Student: How does an antibody grip a surface where acidic side chains crowd around aromatic and aliphatic ones? That is the problem posed by a largely helical site on a CdiI immunity protein domain-containing protein from unclassified Candidatus Cloacimonadota.

The target sequence is: MAVSEYDVKCYGFLLNYLEENDPADEIEVISRLSYEKEWDSIPLELKQKILEIDKIILDKYAPNFNYPLWKRFIQILKSHQ

The starting antibody Fv is: VH: EVQLVESGGDLVKPGGSLKLSCAASRFKFKKFDMSWVRQTPDKRLEWVATIRDDETTTYYPDSVKGRFTISRDNAKNTLYLQMSSLRSEDTAMYYCARQENNVFSYWGQGTSVTVSS VL: DVVMTQTPLSLPVSLGDQASISCRSSQSVDDEDGGNVLHWYLQKPGQSPKVLMYKTSLRLSGVSDRFSGSGSGTDFTLKISRVEAEDLGVYFCSQGSPDYSTFGAGTKLELK

The two are predicted to dock like this:
Amino acid sequence: MAVSEYDVKCYGFLLNYLEENDPADEIEVISRLSYEKEWDSIPLELKQKILEIDKIILDKYAPNFNYPLWKRFIQILKSHQ
Amino acid sequence: EVQLVESGGDLVKPGGSLKLSCAASRFKFKKFDMSWVRQTPDKRLEWVATIRDDETTTYYPDSVKGRFTISRDNAKNTLYLQMSSLRSEDTAMYYCARQENNVFSYWGQGTSVTVSS
Amino acid sequence: DVVMTQTPLSLPVSLGDQASISCRSSQSVDDEDGGNVLHWYLQKPGQSPKVLMYKTSLRLSGVSDRFSGSGSGTDFTLKISRVEAEDLGVYFCSQGSPDYSTFGAGTKLELK
């Protein structure tokens, strides 16, 4: 349950899958959503890295997909901005 | 949906060679690391090889290192496994798998390799 | 080499039973910066394996909330609160890093 540096590194790799407008596997989307349960306990340094990745996704990829899990994901990312 | 279709499995004598293929479609093949995982007759799973999206970085367990070569052609969306010096313990169903970080997120249906006298 | 030990190897159940499957690793799977690399796969009869759970406890789409995963370090558990016929098959745990992966021997969930 605790968010680690490794988790955030894996989340960053989601950007590789999204870059060519490819339908990404849900795995890292589900993982990122799980951070919400422990959000307040995440160290500030990691939180900043997560938010940087969130912003890239919001700026470049938010309209790319329209399925329900993606919509929920984008809503959560926006809620932290 | 991601689609992975293996082919090339056969019956081969010990010491022989065989080349497996995996045709990938319905995803951006070139963006993903790809692996072979085998299932032996006792149903155990064993990772066999991984090749990164760069087409050059490869990894193998000691059990097959030096005998198996994984390769890929990103332009043809195809993954390969060249097997040589085959042994009876290489008998298995060979699965092509898409790898995301450290998980095998999608698997093909497999191709059967039997190494027997 | 990281050895993954599953118990039991065979788990006979009646439909509606609770089921529990253990996976133990010879080394901690919380390697690198505390990352969790423990995953669960289900292989239904006549099918190839499919990923069921990611990072111990994260269910993928289409996986019933009857499934729950827990554990850390070297000891991990997959639980099914009420077994249904669609749950039958062989469950494998795995651990991995970018350049090495190993699997448990599997636990066959089958009807009594």
């Amino acid at each position: 349950m605790a968010v680690s540096e490794y988790d955030v590194k894996c989340y960053g790799f989601l950007l590789n899958y999204l870059e060519e407008n490819d339908p990404a596997d849900e795995i890292e989307v589900i993982s990122r959503l799980s951070y919400e349960k422990e959000w307040d306990s995440i160290p500030l340094e990691l939180k900043q890295k997560i938010l940087e990745i969130d912003k890239i996704i919001l700026d470049k990829y938010a309209p790319n997909f329209n399925y329900p899990l993606w919509k929920r994901f984008i809503q959560i990312l926006k809620s932290h901005q | 949906e991601v689609q992975l279709v293996e082919s090339g499995g056969d019956l081969v004598k010990p010491g022989g060679s065989l080349k497996l293929s995996c045709a990938a479609s319905r995803f951006k093949f070139k963006k993903f690391d790809m692996s072979w995982v085998r299932q032996t007759p006792d149903k155990r799973l064993e990772w066999v090889a991984t090749i990164r999206d760069d087409e050059t970085t490869t990894y193998y367990p000691d059990s097959v290192k030096g005998r198996f070569t994984i390769s890929r052609d990103n332009a043809k969306n195809t993954l390969y496994l060249q097997m040589s010096s085959l042994r009876s313990e290489d008998t298995a169903m060979y699965y092509c798998a898409r790898q995301e970080n450290n998980v095998f997120s999608y698997w093909g249906q497999g191709t059967s390799v039997t190494v027997s006298s | 080499d990281v050895v993954m030990t599953q118990t039991p190897l065979s788990l006979p159940v009646s439909l509606g039973d609770q089921a529990s499957i253990s996976c133990r690793s010879s080394q901690s799977v919380d390697d690198e910066d505390g990352g969790n690399v423990l995953h669960w796969y289900l292989q239904k009869p006549g099918q190839s394996p499919k990923v069921l759970m990611y990072k111990t406890s994260l269910r993928l789409s289409g996986v019933s909330d009857r499934f729950s995963g827990s554990g850390s370090g070297t000891d991990f558990t997959l639980k099914i609160s009420r077994v249904e016929a669609e749950d039958l098959g062989v469950y494998f745990c795995s651990q991995g890093s970018p350049d090495y992966s190993t699997f448990g021997a599997g636990t066959k969930l089958e009807l009594k």

Tutor: It has to accommodate the charges while covering the nonpolar surface. All structures and binding outcomes here come from computation, not measurement. Numbering runs sequentially along each chain. HC and LC mark the antibody's heavy and light chains, and unlabelled residues belong to the target.

Student: The first round replaces HC R to Y at position 98 and V to W at 103, with LC D to Y at 33 and G to L at 35. What happens?

Tutor: Predicted affinity decreases sharply, and no reliable binding arrangement emerges. Originally, HC V103 grazes I27, LC D33 lies against E5, and LC G35 skims S4 and Y6. The added bulk may not fit, but no single replacement can be blamed.

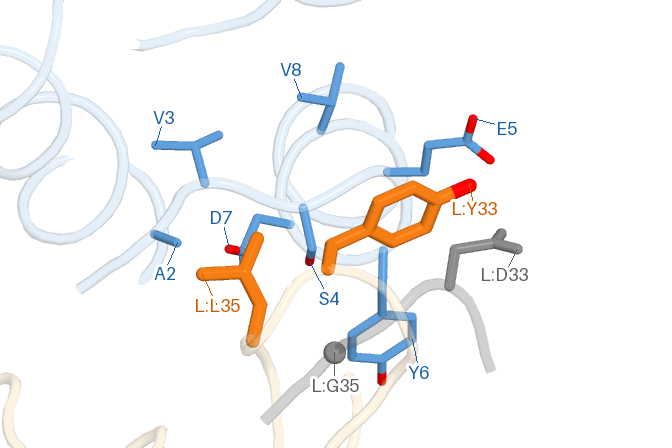
LC D to Y at 33 and G to L at 35 are overlaid on the earlier pose near S4, E5 and Y6, with old side chains gray, new ones orange and target residues blue. The close-ups each come from a single predicted structure, whose polar contacts are dashed; some don't hold up in repeat predictions, and the text doesn't count them.

Student: What about HC F to Y at 32 and E to Q at 100, with LC D to N at 31 and V to Y at 37?

Tutor: These are predicted to be advantageous, and the variant becomes the current lead. In CDR-H3, HC E100 sat near the like-charged D25, whereas glutamine hydrogen bonds to D25 and E28. LC N31 reaches the backbone of A2, LC Y37 adds hydrogen bonds to S4 and D7, and HC Y32 keeps the contact with Y17. Shedding two negative charges plausibly suits this acidic site, though the credit is shared.

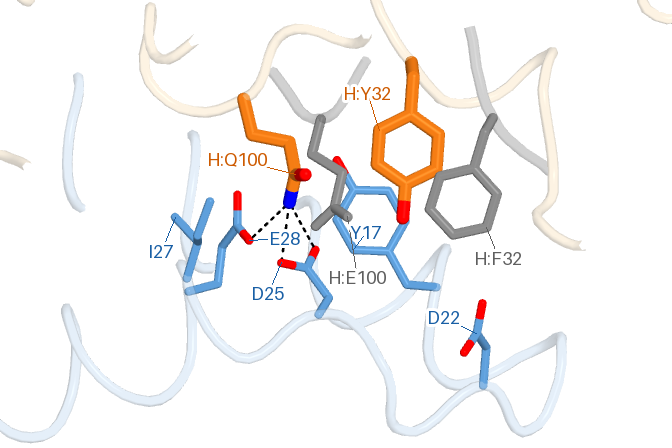
HC E to Q at 100 and F to Y at 32 are shown with Y17, D22, D25, I27 and E28.

Student: And HC N to S at position 101 alone?

Tutor: Predicted affinity increases, so serine joins the current lead. Both side chains rest against C10, but serine restores a hydrogen bond to E28 that disappeared in the previous round. Asparagine can make that bond too, so the advantage may lie in serine's smaller size.

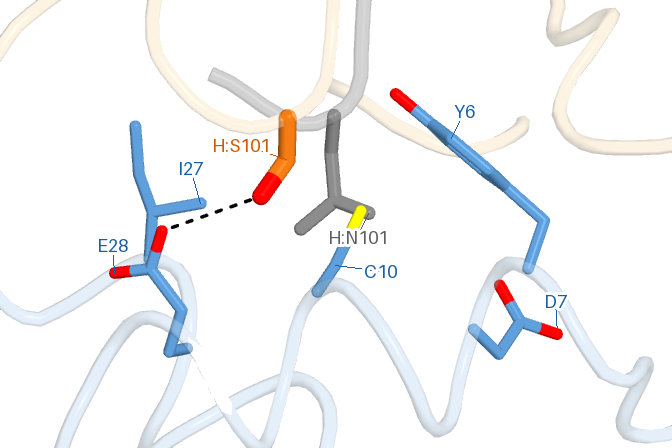
HC N to S at 101 is shown with C10, I27 and E28.

Student: Next come HC F to Q at 27, K to D at 28 and Y to I at 32, plus LC L to I at 58.

Tutor: The set is predicted to be severely damaging. HC D28 puts a negative charge beside D22, where lysine's backbone made a hydrogen bond, and HC I32 loses tyrosine's bond to that same residue. The antibody shifts, with LC I58 meeting M1 and I30 instead of S31. Repulsion is one plausible contributor.

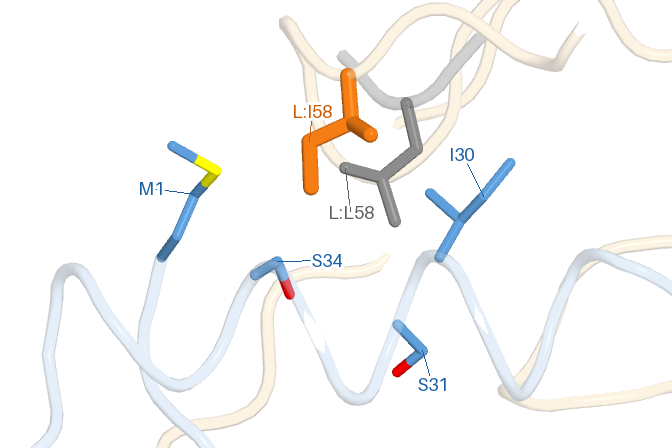
LC L to I at 58 is shown with M1, I30, S31 and S34.

Student: How about HC F to S at 27, with LC G to L at 35, Y to F at 37 and L to M at 60?

Tutor: Together they are predicted to be harmful. LC L35 gains contact with Y6 and LC M60 with E26 and I27, while LC F37 lacks the hydroxyl that bonded to D7. HC S27 loses a faint contact with D22. Extra packing does not ensure a better design, and the cause remains unclear.

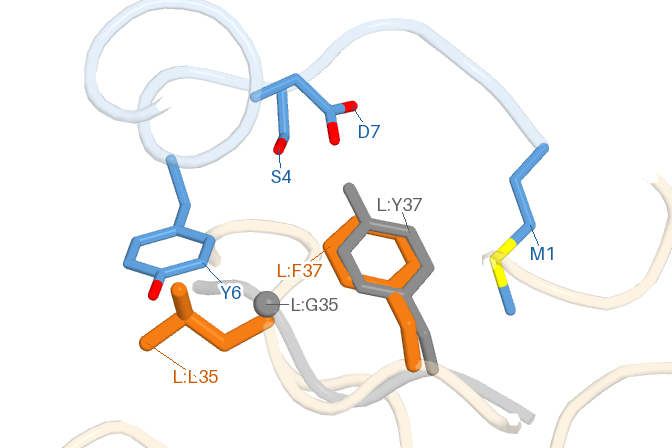
LC Y to F at 37 and G to L at 35 are shown with M1, Y6 and D7.

Student: Suppose HC takes K to R at 28, S to N at 101 and S to D at 105, and LC takes S to R at 61.

Tutor: Predicted affinity decreases. HC R28 forms salt bridges with E19 and D22, and LC R61 trades serine's hydrogen bonds to E26 for a salt bridge. However, HC D105 brings negative charge near D25, HC Q100 loses its bond to E28, and the helpful serine at HC 101 is gone. These costs may outweigh the new ion pairs.

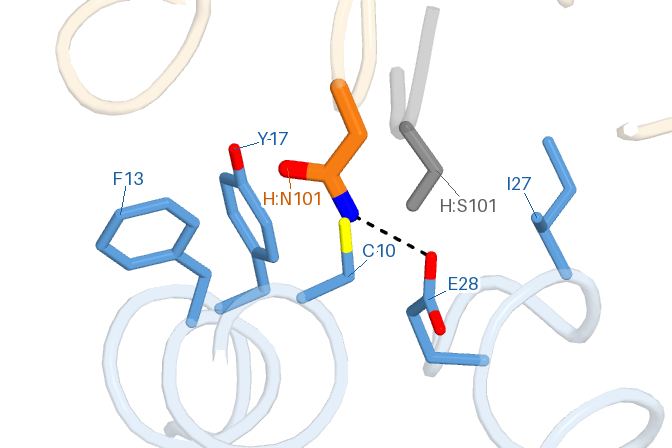
HC S to N at 101 is shown with C10, F13, Y17 and E28.

Student: What of HC S to T at 101 and V to I at 103, with LC Y to R at 37 and L to I at 58?

Tutor: A large drop in affinity is predicted. The binding position moves, HC T101 loses the bond to E28, HC I103 only brushes I27, and LC R37 finds no lasting partner. LC I58 touches S34 instead of S31. Even conservative replacements may disturb a close fit, though their effects are entangled here.

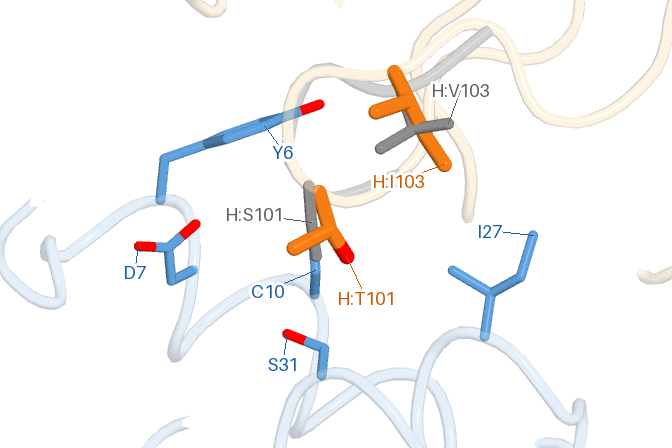
HC S to T at 101 and V to I at 103 are shown near C10 and I27, with the old binder overlaid on the new pose.

Student: What does LC Y to V at position 37 do by itself?

Tutor: It is predicted to be tolerated, with little change, and the current lead keeps tyrosine. Valine gives up the contact with M1 and the hydrogen bond to D7, while neighbouring LC N36 picks up M1. That CDR-L1 hydrogen bond therefore looks dispensable.

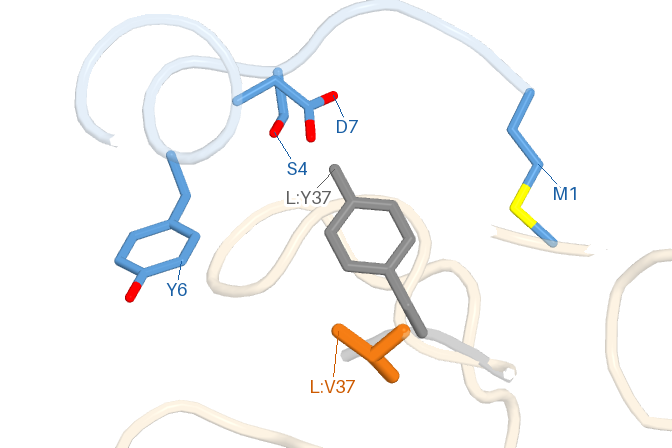
LC Y to V at 37 is shown with M1, S4, Y6 and D7.

Student: And HC V to K at position 103?

Tutor: This is predicted to be very harmful. Lysine still lies against I27, as valine did, but HC Q100 loses its bond to D25 and HC N102 its bond to Y6. A long, charged side chain probably suits this nonpolar spot poorly, however acidic the surroundings.

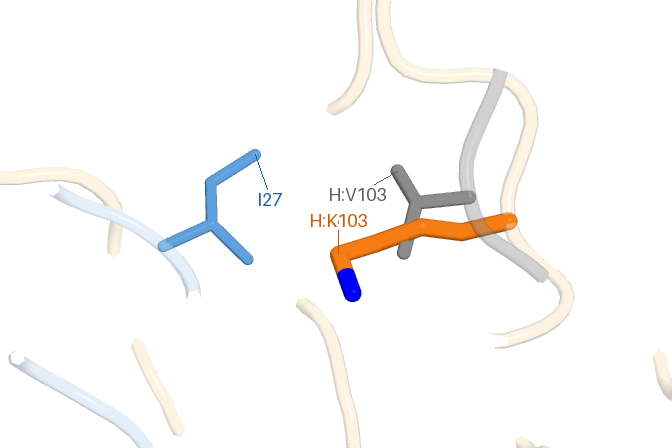
HC V to K at 103 is shown with I27.

Student: What about LC P to Y at position 98, in CDR-L3?

Tutor: The replacement is predicted to be damaging. Either residue contacts Y6, but with tyrosine present, HC N102 no longer hydrogen bonds to Y6. Proline's compact, rigid ring may hold the loop in a more suitable shape.

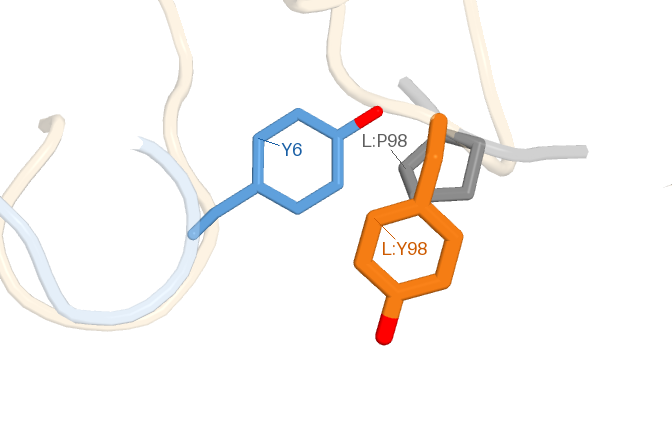
LC P to Y at 98 is shown with Y6.

Student: Now take HC S to N at 105, with LC V to I at 29, Y to R at 37 and L to R at 60.

Tutor: Affinity is expected to decrease. Neither arginine finds a salt bridge: LC R37 lies against Y6 and loses the D7 bond, while LC R60 makes no persistent contact. Elsewhere, HC Q100 loses its bond to D25, and LC Y54 its bond to the I27 backbone. Unpaired positive charge seems to offer little.

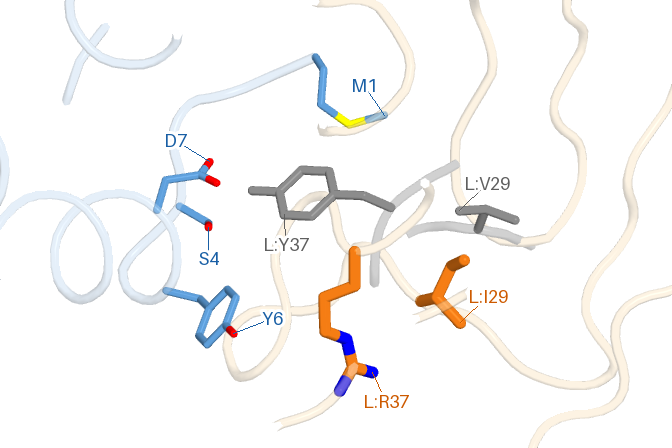
LC Y to R at 37 and V to I at 29 are shown with M1, Y6 and D7.

Student: And HC K to S at 30 and K to D at 31, with LC N to D at 31 and G to D at 34?

Tutor: That combination is predicted to be harmful. HC D31 stays against Y17 but forfeits lysine's salt bridge to E20, although HC K28 takes up that partner. LC D31 loses contact with M1 and A2. HC S30 and LC D34 make no stable contacts, so I suspect the aspartates at position 31 of each chain.

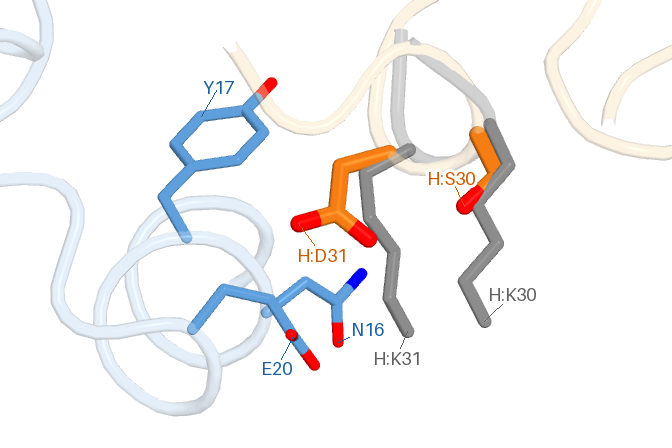
HC K to D at 31 and K to S at 30 are shown with N16, Y17 and E20.

Student: How does LC N to H at position 31 fare?

Tutor: It is predicted to be harmless, with no clear gain, so asparagine stays. Histidine preserves both the contact with M1 and the hydrogen bond to the A2 backbone. Either residue can donate a hydrogen bond, which may explain their equivalence.

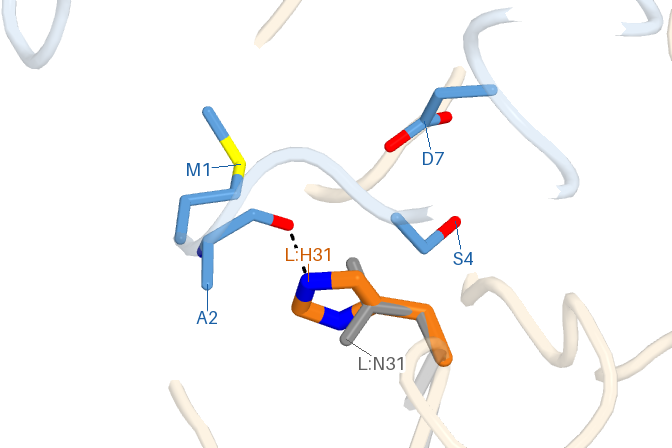
LC N to H at 31 is shown with M1, A2, S4 and D7.

Student: And LC L to A at position 58?

Tutor: Predicted affinity decreases steeply. This CDR-L2 leucine rests on S31, whereas alanine just grazes I30. The antibody shifts, and HC contacts with C10, E20 and D22 disappear. Leucine's bulk seems to brace the whole arrangement.

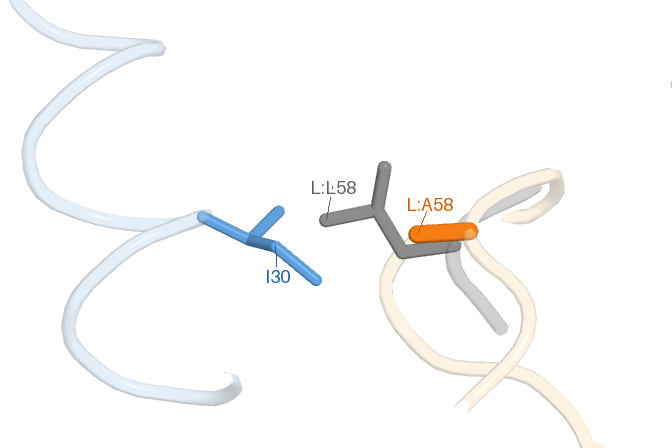
LC L to A at 58 is shown near I30, with the old binder overlaid on the new pose.

Student: What follows from HC S to G at 101, with LC G to R at 34, Y to F at 37 and K to F at 55?

Tutor: The prediction is severely damaging, with no dependable model of the complex. Phenylalanine cannot reproduce LC K55's salt bridge to D7 or hydrogen bond to S31, and glycine lacks HC S101's hydroxyl. Either loss could matter, but neither is isolated.

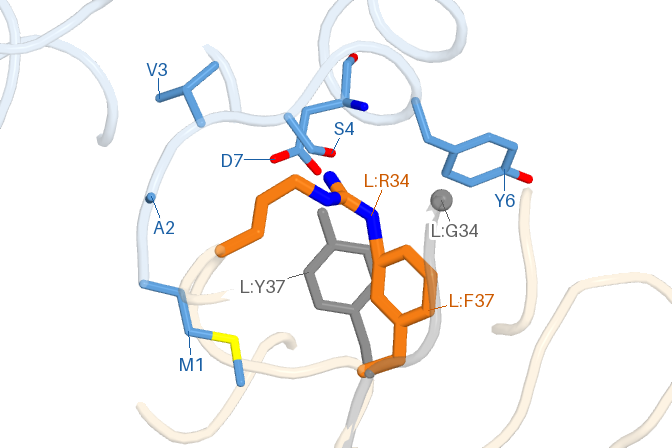
LC G to R at 34 and Y to F at 37 are overlaid on the earlier pose near M1, Y6 and D7.

Student: Consider HC K to S at 30, with LC E to S at 32, G to D at 34 and Y to T at 100.

Tutor: This set is predicted to be helpful, and it enters the current lead. The contacts do not explain why. LC S32 only skims S4, the other three new residues make no lasting contact, and hydrogen bonds to D22 and Y6 vanish. HC S30 and LC D34 also appeared with the two position 31 aspartates, which strengthens my suspicion of that pair.

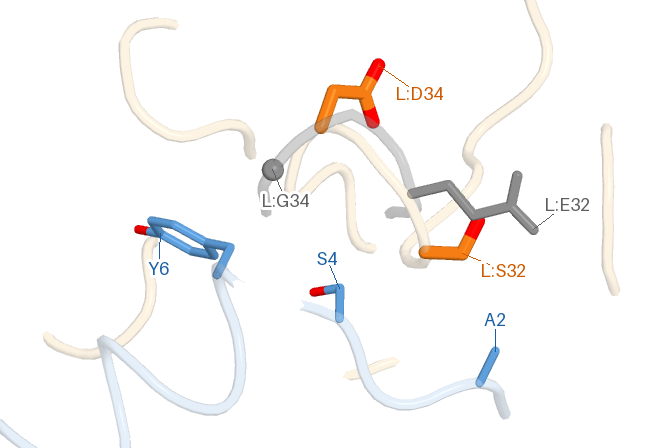
LC E to S at 32 and G to D at 34 are shown with A2, S4 and Y6.

Student: And HC F to Y at position 27?

Tutor: Predicted affinity is essentially unchanged, so phenylalanine remains. Both rings only brush D22. HC K28 loses its contacts with D22 and HC K31 its salt bridge to E20, suggesting that those interactions are not indispensable.

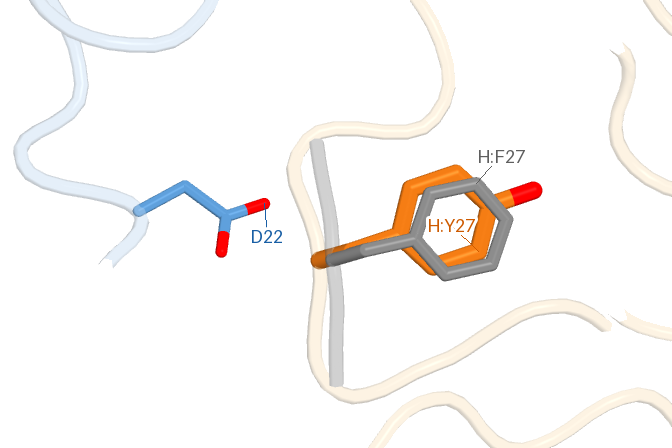
HC F to Y at 27 is shown with D22.

Student: Which design comes out best overall?

Tutor: The current lead, which combines the replacements from rounds two, three and sixteen. It has a confidently modelled interface and is predicted to bind far better than the starting antibody.

Its sequence is: VH: EVQLVESGGDLVKPGGSLKLSCAASRFKFSKYDMSWVRQTPDKRLEWVATIRDDETTTYYPDSVKGRFTISRDNAKNTLYLQMSSLRSEDTAMYYCARQQSNVFSYWGQGTSVTVSS VL: DVVMTQTPLSLPVSLGDQASISCRSSQSVDNSDDGNYLHWYLQKPGQSPKVLMYKTSLRLSGVSDRFSGSGSGTDFTLKISRVEAEDLGVYFCSQGSPDTSTFGAGTKLELK

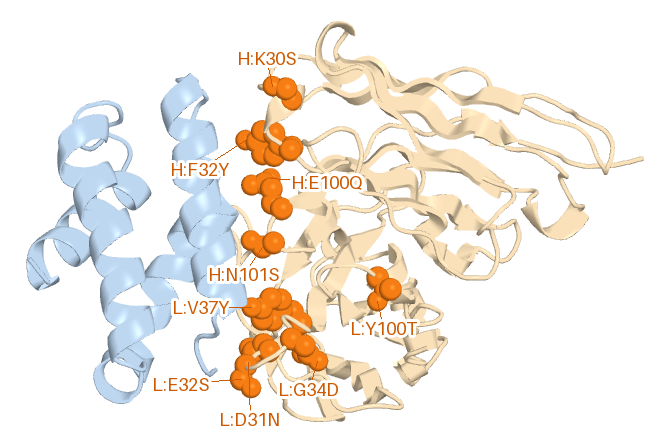
The final complex shows the target in pale blue and the binder in pale orange, with side chains that differ from the start as orange spheres.

Student: So what does this target want from a binder?

Tutor: The predictions favor positive charges with definite partners: HC K31 with E20, HC R98 with D25, and LC K55 with D7. They favor neutral polar residues beside the acids, notably HC Q100 near D25 and E28, the small HC S101 against C10, and LC S61 at E26.

For packing, they favor HC V103 and the framework residue LC Y54 on I27, HC Y32 on Y17, LC L58 on S31, and LC P98 on Y6. LC 31 accepts asparagine or histidine, and LC 37 tyrosine or valine.

The clearest things to avoid, by these predictions, are lysine at HC 103, alanine at LC 58 and tyrosine at LC 98. Combined replacements also caution against acids facing E20, D22 or D25, and against arginines with no partner.